User: The target is a type II toxin-antitoxin system HicA family toxin.

Target sequence: MSTSEFIEEVKKLGYKVRWSHKNVSKRKTKIQLFPSGKKQPIAWVFTNEMNSMRSLGVDNDLFELLVTYSLTPINQRGVT

Starting antibody Fv, with each chain numbered sequentially: VH: EVQLVESGGVVVQPGGSLRLSCAASGFTFSITEMSWVRQAPGKGLEWVSLIGLDPDDTYYADSVKGRFTISRDNSKNSLYLQMSSLRAEDTALYYCASNTELINGVVIFAMGVWGKGTTVTVSS VL: DIQMTQSPSSLSASVGDRVTITCQASQVIDEDLNWYQQKPGKAPKLLIYDASNLHTGVPSRFSGSGSGTDFTFTISSLQPEDIATYYCQQYDNYPLTFGPGTKVDIK

Modelled complex:
Amino acid sequence: MSTSEFIEEVKKLGYKVRWSHKNVSKRKTKIQLFPSGKKQPIAWVFTNEMNSMRSLGVDNDLFELLVTYSLTPINQRGVT
Amino acid sequence: EVQLVESGGVVVQPGGSLRLSCAASGFTFSITEMSWVRQAPGKGLEWVSLIGLDPDDTYYADSVKGRFTISRDNSKNSLYLQMSSLRAEDTALYYCASNTELINGVVIFAMGVWGKGTTVTVSS
Amino acid sequence: DIQMTQSPSSLSASVGDRVTITCQASQVIDEDLNWYQQKPGKAPKLLIYDASNLHTGVPSRFSGSGSGTDFTFTISSLQPEDIATYYCQQYDNYPLTFGPGTKVDIK
Repeated sequence: MSTSEFIEEVKKLGYKVRWSHKNVSKRKTKIQLFPSGKKQPIAWVFTNEMNSMRSLGVDNDLFELLVTYSLTPINQRGVT
Repeated sequence: EVQLVESGGVVVQPGGSLRLSCAASGFTFSITEMSWVRQAPGKGLEWVSLIGLDPDDTYYADSVKGRFTISRDNSKNSLYLQMSSLRAEDTALYYCASNTELINGVVIFAMGVWGKGTTVTVSS
Repeated sequence: DIQMTQSPSSLSASVGDRVTITCQASQVIDEDLNWYQQKPGKAPKLLIYDASNLHTGVPSRFSGSGSGTDFTFTISSLQPEDIATYYCQQYDNYPLTFGPGTKVDIK
């Protein structure tokens, strides 16, 4: 699953997405996911790291997308 | 090919309003953060505004806050800049630029795609 | 706001010369710095991202280095087509800011 496919699928589920411009570590690029109308993210993934995601009680559909993307090899996450 | 095309630049009077458009093609617009950058005649580059993937995720230079509104329509692959209360110092060539790019699955925060610009002249 | 300065404001050099341009940020920006080239009458072009990485298709004679507040852009062997104005740009914090530019000419 590419990064662009992941973002499109998350948006289809009704979540808002944000690239993090200012990363705490400056070593990793992350996508933050927000429920509609919420100021706090419910999940995030790192685009340049395997098996690296966080979720806060997300439903099954979102959880499956997070797992699928985070298990995708970095070299397969390119543009589709 | 990857392309950005600006339009809507004209001569307007001080206090007037104008909407700039930017049509994107050749890349996935909906996952790309976008900026407006302007250049006054004979001067350097000035960043004007950025919009994120969420249409409410907007940022502005202090010189344009409250007067300019950035927006996007992903269904039309289009970026907009609504300008109001225009001043002589807003006279510039206005560029549309991408502000994110995916390189081997990594997001970089740089303006990799630029349009040719559209000229706004504010003159009485 | 983060102010960017560049030095020199302009320079003239011969073909084959090594050219060095510096950029300073008013506060620590880590490696959150890009370099752009603008040839006369053209849109800017991204050359270097994140202080030191060449953008796709950029000739290897261009390079960048630095971290924190002090950054250097180098053309190892100046070519006639390198006549342009060069801008640094930080993205560590909003507003995004460009340096004032360095104009490079051939003697």

The structures and binding effects here all come from computation rather than measurement.

Does changing F to H at position H:109 reduce the binder's affinity for the target?

Model: No, predicted affinity seems steady. In CDR-H3, H:F109 lies against target W19, S20 and H21, whereas histidine only grazes W19 and S20. The contacts don't explain why the looser fit is tolerated. The starting design remains the template.

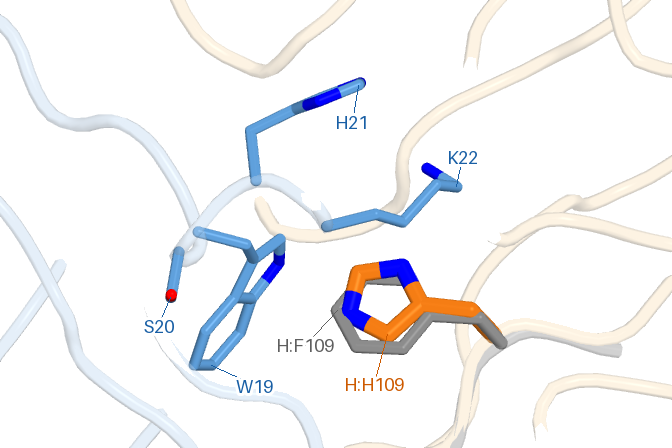
F to H at H:109 near target W19, S20, H21 and K22, with the old side chain gray, the new one orange and target residues blue. These views use one predicted model apiece and draw its polar contacts as dashes; some don't hold up in repeat predictions, and the text doesn't count them.

User: Identify the impact on binding strength of D to S at position H:54 together with G to N at H:105.

Model: Predicted binding strength increases. In CDR-H2, serine gives up the aspartate's salt bridge with target K16, but still rests against that lysine and hydrogen-bonds to the backbone of target V17. In CDR-H3, asparagine keeps the glycine's backbone hydrogen bond to target T47, and its amide reaches the backbone of target I74. Either change could be responsible, and both enter the template.

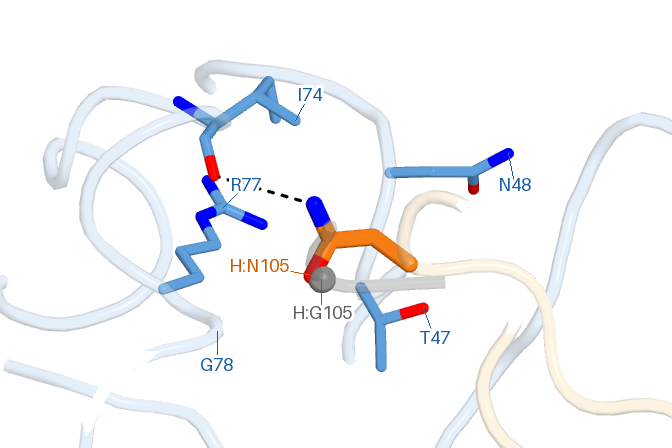
G to N at H:105, with target T47, N48, I74, R77 and G78.

User: Where does the variant with I to G at position H:31 stand relative to the template?

Model: Far behind it in predicted binding. H:I31, in CDR-H1, packs against S4 and I7 on a target helix while its backbone hydrogen-bonds to target W19. With glycine, no reliable bound pose emerges. Removing the side chain probably leaves a cavity and loosens the loop, so isoleucine stays.

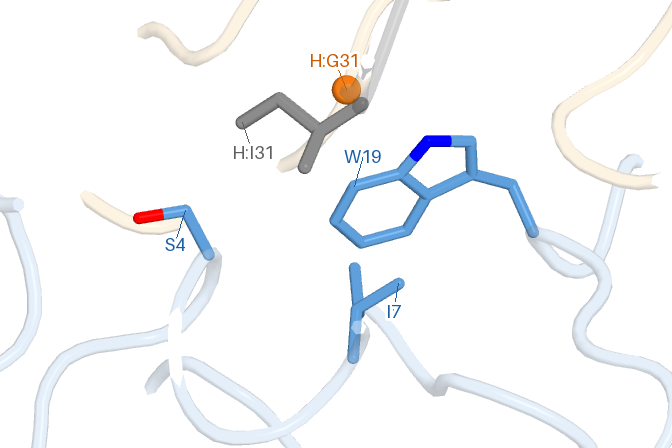
I to G at H:31, laid onto the earlier design's pose, with target S4, I7 and W19.

User: Does L to F at position H:53 reduce affinity?

Model: Yes, predicted affinity drops sharply. This CDR-H2 leucine nestles against V17 and W19 on a target strand and makes a backbone hydrogen bond to target K11. The variant's placement is too uncertain to read contacts from, but a rigid aromatic ring may be too large for the space. The template keeps leucine.

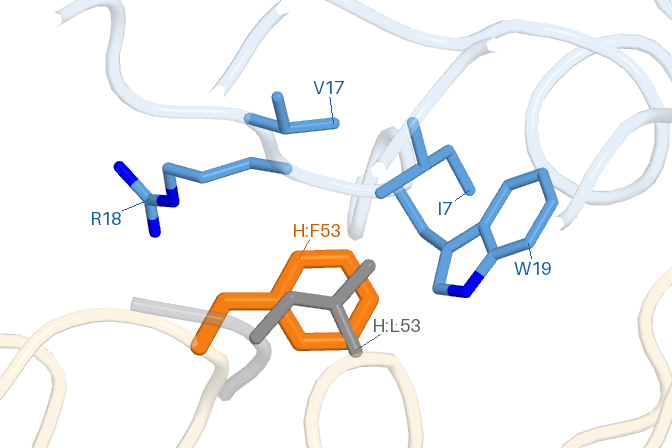
L to F at H:53, with target I7, V17, R18 and W19.

User: Identify the impact of T to E at position H:28 combined with F to N at H:109.

Model: Modelled binding strength decreases. In CDR-H1, glutamate turns a glancing contact with target S4 into a hydrogen bond, and elsewhere H:D57 settles against target R18. Asparagine at H:109, however, loses the packing along target W19, S20 and H21, merely brushing H21. Since histidine is tolerated there, a ring may matter, though the glutamate could also be at fault. Neither change is kept.

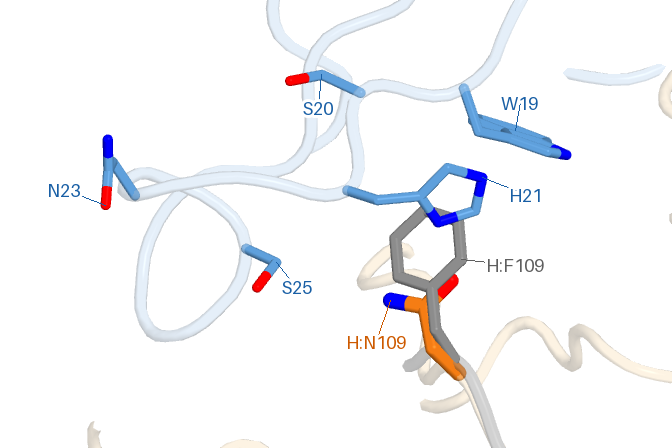
F to N at H:109, with target W19, S20 and H21 among the residues drawn.

User: Where does the variant with E to Q at position L:31 stand?

Model: Level with the template in predicted binding. The CDR-L1 glutamate leans on target K26, while glutamine makes no lasting contact with the target. That contact and its negative charge appear dispensable, and the template is unchanged.

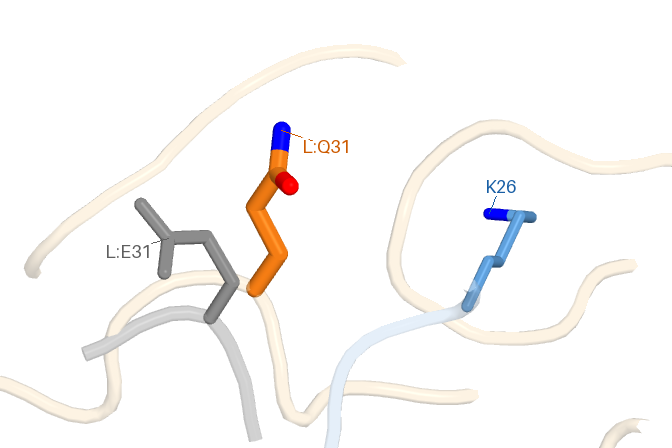
E to Q at L:31, with target K26.

User: Does I to F at position H:31 reduce affinity?

Model: Yes, computed affinity falls steeply. Phenylalanine retains the isoleucine's contacts with target S4, I7 and W19, and even reaches target V79. But H:L102 and H:F109 both lose their packing against target W19, suggesting that the larger ring disturbs the hydrophobic cluster around the tryptophan. Given the glycine result, this site seems to need a closely matched size. Isoleucine stays.

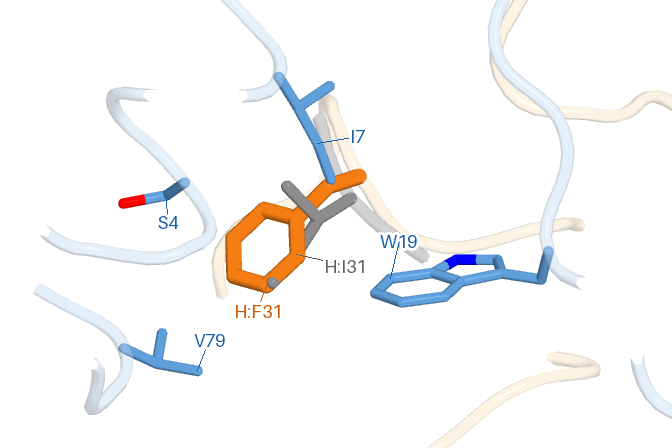
I to F at H:31, with target S4, I7, W19 and V79.

User: Identify the impact of G to L at position H:52.

Model: Predicted binding strength increases. The CDR-H2 glycine has no persistent target contact, whereas leucine packs against target R18, whose long hydrocarbon stem can suit a nonpolar neighbor. H:D57 also gains packing and a salt bridge with target K16, and H:V106 meets target R27. Leucine plausibly fills an empty space and steadies the loop. This variant becomes the template.

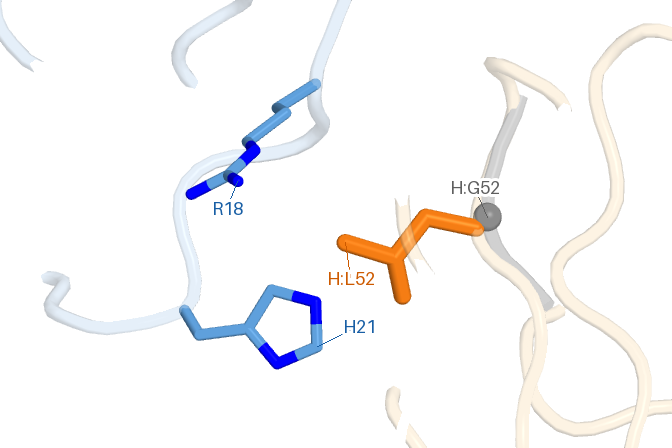
G to L at H:52, with target R18 and H21.

User: Where does the variant with P to D at position H:55 stand?

Model: Ahead of the template in predicted binding. Neither residue makes a stable target contact from this CDR-H2 position, although L:D92, on the other chain, gains a salt bridge with target K22. The local contacts don't explain the improvement. Replacing proline may relax the loop, or the negative charge may suit this lysine- and arginine-rich face. The aspartate is carried forward.

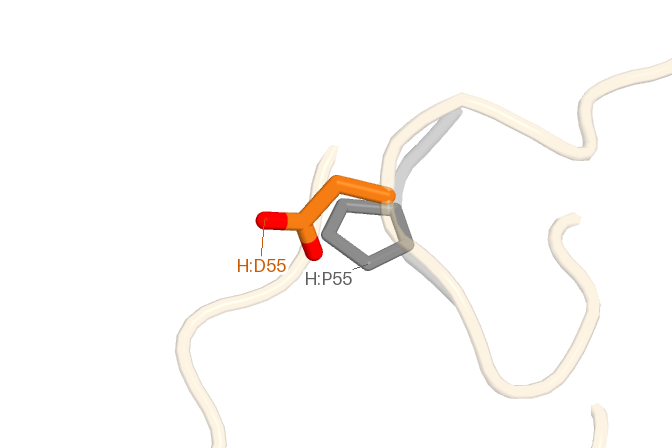
P to D at H:55, with no target residue close enough to be drawn.

User: Does I to T at position H:31, together with Y to L at L:94, reduce affinity?

Model: Yes, predicted affinity decreases greatly. Threonine, smaller and more polar than isoleucine, keeps the packing with target I7 and the backbone hydrogen bond to W19 but loses the packing with S4. In CDR-L3, leucine cannot make the tyrosine's hydrogen bond to target H21, and nearby L:D92 loses its backbone hydrogen bond to target K22. The result fits the sensitivity of H:31, but the two effects cannot be separated. Neither change is adopted.

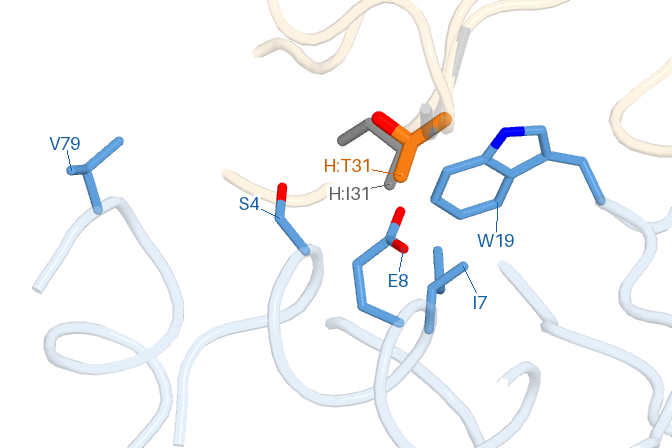
I to T at H:31, with target S4, I7, E8, W19 and V79.

User: Identify the impact of changing N back to G at position H:105.

Model: Computed binding strength decreases. Glycine preserves the backbone hydrogen bond to target T47 but has no side chain to reach the backbone of target I74. H:S30 also loses its hydrogen bond to target E8, while H:Y59 gains one to target R18. This single change shows that the asparagine contributes in the model, probably by tying CDR-H3 to the target helix carrying I74. It stays in the template.

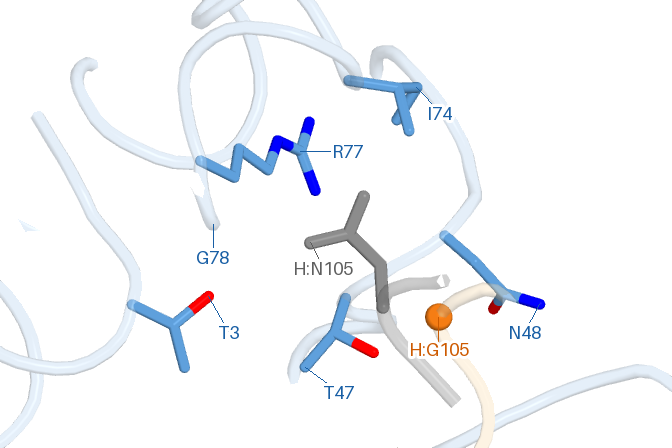
N to G at H:105, with target T47, N48 and I74 among the residues drawn.

User: Where does the variant with L to W at position H:52 and N to D at H:105 stand?

Model: Far behind the template in predicted binding. Tryptophan keeps the packing with target R18 and adds packing and a hydrogen bond with target H21, while L:Y94 loses its own bond to that histidine. Aspartate retains the backbone bond to target T47 but loses the link to I74, as expected of a carboxylate that cannot donate a hydrogen bond to a backbone carbonyl. Crowding, the missing donor or both may be responsible. The template is unchanged.

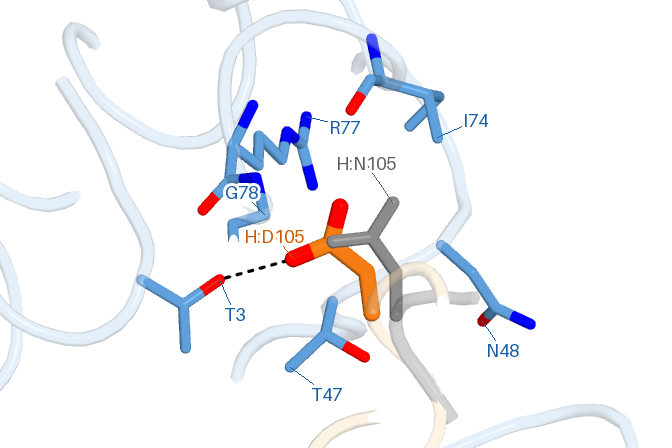
N to D at H:105, with target T47, N48, I74 and R77 among the residues drawn.

User: Does T to F at position H:28, together with S to W at H:54, reduce affinity?

Model: Yes, predicted affinity seems to decrease. Phenylalanine packs against target S4 and V79, which threonine only skims. Tryptophan keeps the serine's contact with target K16 and extends to K11. The added contacts don't explain the decline, though one or both rings may fit awkwardly beside these largely polar neighbors. Neither is kept.

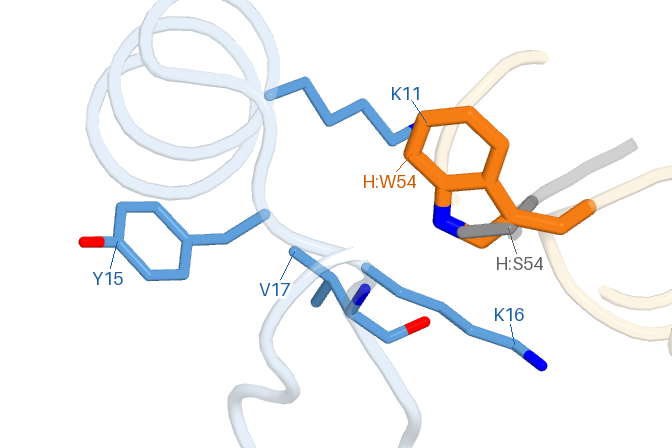
S to W at H:54, with target K11, Y15, K16 and V17.

User: Identify the impact of L to F at position H:102.

Model: Modelled binding strength is essentially unaffected. Both side chains pack against target W19 and V79 from CDR-H3, so this side of the tryptophan seems to have room for a ring. H:S30 loses its hydrogen bond to target E8 without an evident net cost. The template retains leucine.

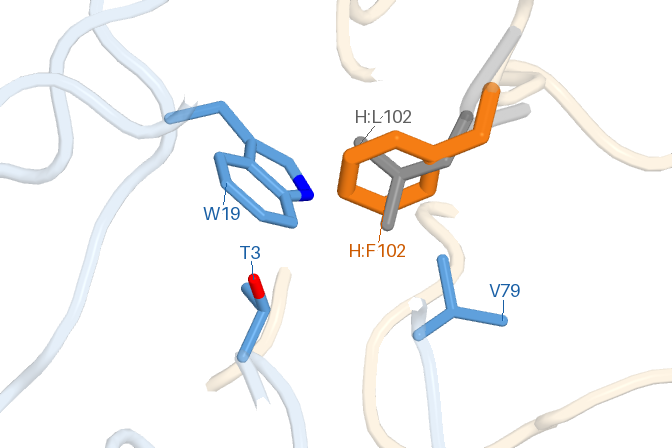
L to F at H:102, with target T3, W19 and V79.

User: Where does the variant with T to S at position H:100 stand?

Model: Level with the template in predicted binding. Both residues make only light contact with target W19 from CDR-H3, so the threonine's methyl group probably adds little. The hydrogen bond from L:Y94 to target H21 disappears too, suggesting that it is not essential. Threonine stays.

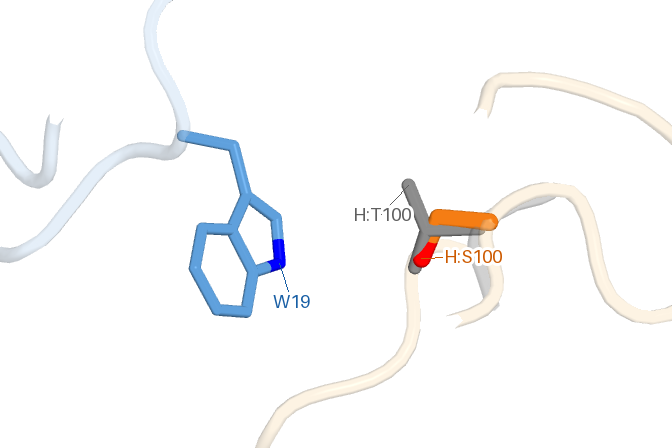
T to S at H:100, with target W19.

User: Does N to G at position H:105, combined with D to Q at L:92, reduce affinity?

Model: Yes, predicted affinity seems to decrease. Glycine here loses the hydrogen bonds to both target T47 and I74, just brushing T29, T47 and N48. In CDR-L3, neutral glutamine gives up the aspartate's salt bridge and backbone hydrogen bond with target K22, and H:S30 again loses its bond to target E8. The glycine is unfavorable by itself, so the glutamine's share is unclear. Neither change is kept.

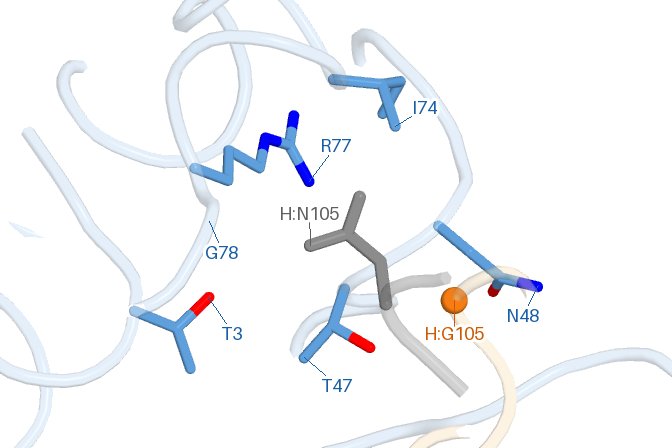
N to G at H:105, with target T47, N48 and I74 among the residues drawn.

User: Which design is best overall, and what does this target want from a binder?

Model: The best is the template carrying G to L at H:52, D to S at H:54, P to D at H:55 and G to N at H:105. Its predicted binding is far better than the starting design's, and its interface is modelled with confidence.

Its sequence is: VH: EVQLVESGGVVVQPGGSLRLSCAASGFTFSITEMSWVRQAPGKGLEWVSLILLSDDDTYYADSVKGRFTISRDNSKNSLYLQMSSLRAEDTALYYCASNTELINNVVIFAMGVWGKGTTVTVSS VL: DIQMTQSPSSLSASVGDRVTITCQASQVIDEDLNWYQQKPGKAPKLLIYDASNLHTGVPSRFSGSGSGTDFTFTISSLQPEDIATYYCQQYDNYPLTFGPGTKVDIK

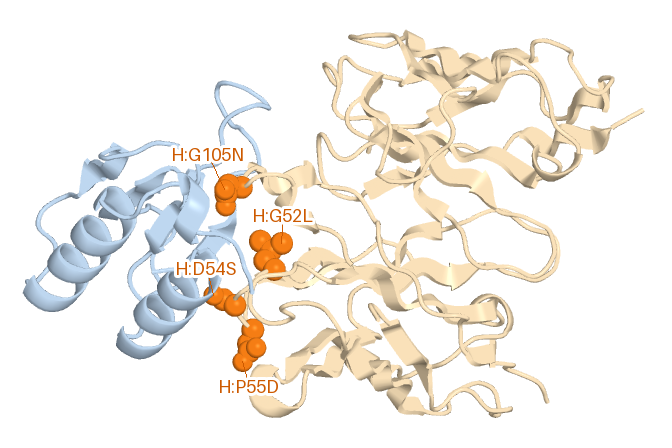
The whole final complex, with the target pale blue, the binder pale orange and side chains that differ from the start as orange spheres.

The predictions favor a closely fitted hydrophobic cluster around target W19 and its neighbors I7 and V17. Isoleucine at H:31 and leucine at H:53 are the most sensitive members tested. H:102 accepts leucine or phenylalanine, and H:109 phenylalanine or histidine. H:E33 and H:V107 also pack against the tryptophan but are untested.

Around that core, the predictions favor leucine at H:52 against target R18, an asparagine at H:105 that can hydrogen-bond to the backbone of target I74, and aspartate over proline at H:55. Serine at H:54 is retained, though its own effect is not isolated. In the final model, H:D56 and H:D57 pair with target K16, H:D57 with R18, L:D92 with K22 and L:D32 with K26, so acidic side chains appear to suit this basic face.

The predictions argue against glycine or phenylalanine at H:31, phenylalanine at H:53 and glycine at H:105. Large aromatics at H:28, H:52 and H:54 also warrant caution, although they appear only in paired changes. On this target, extra contacts from a bigger side chain are no guarantee of better predicted binding.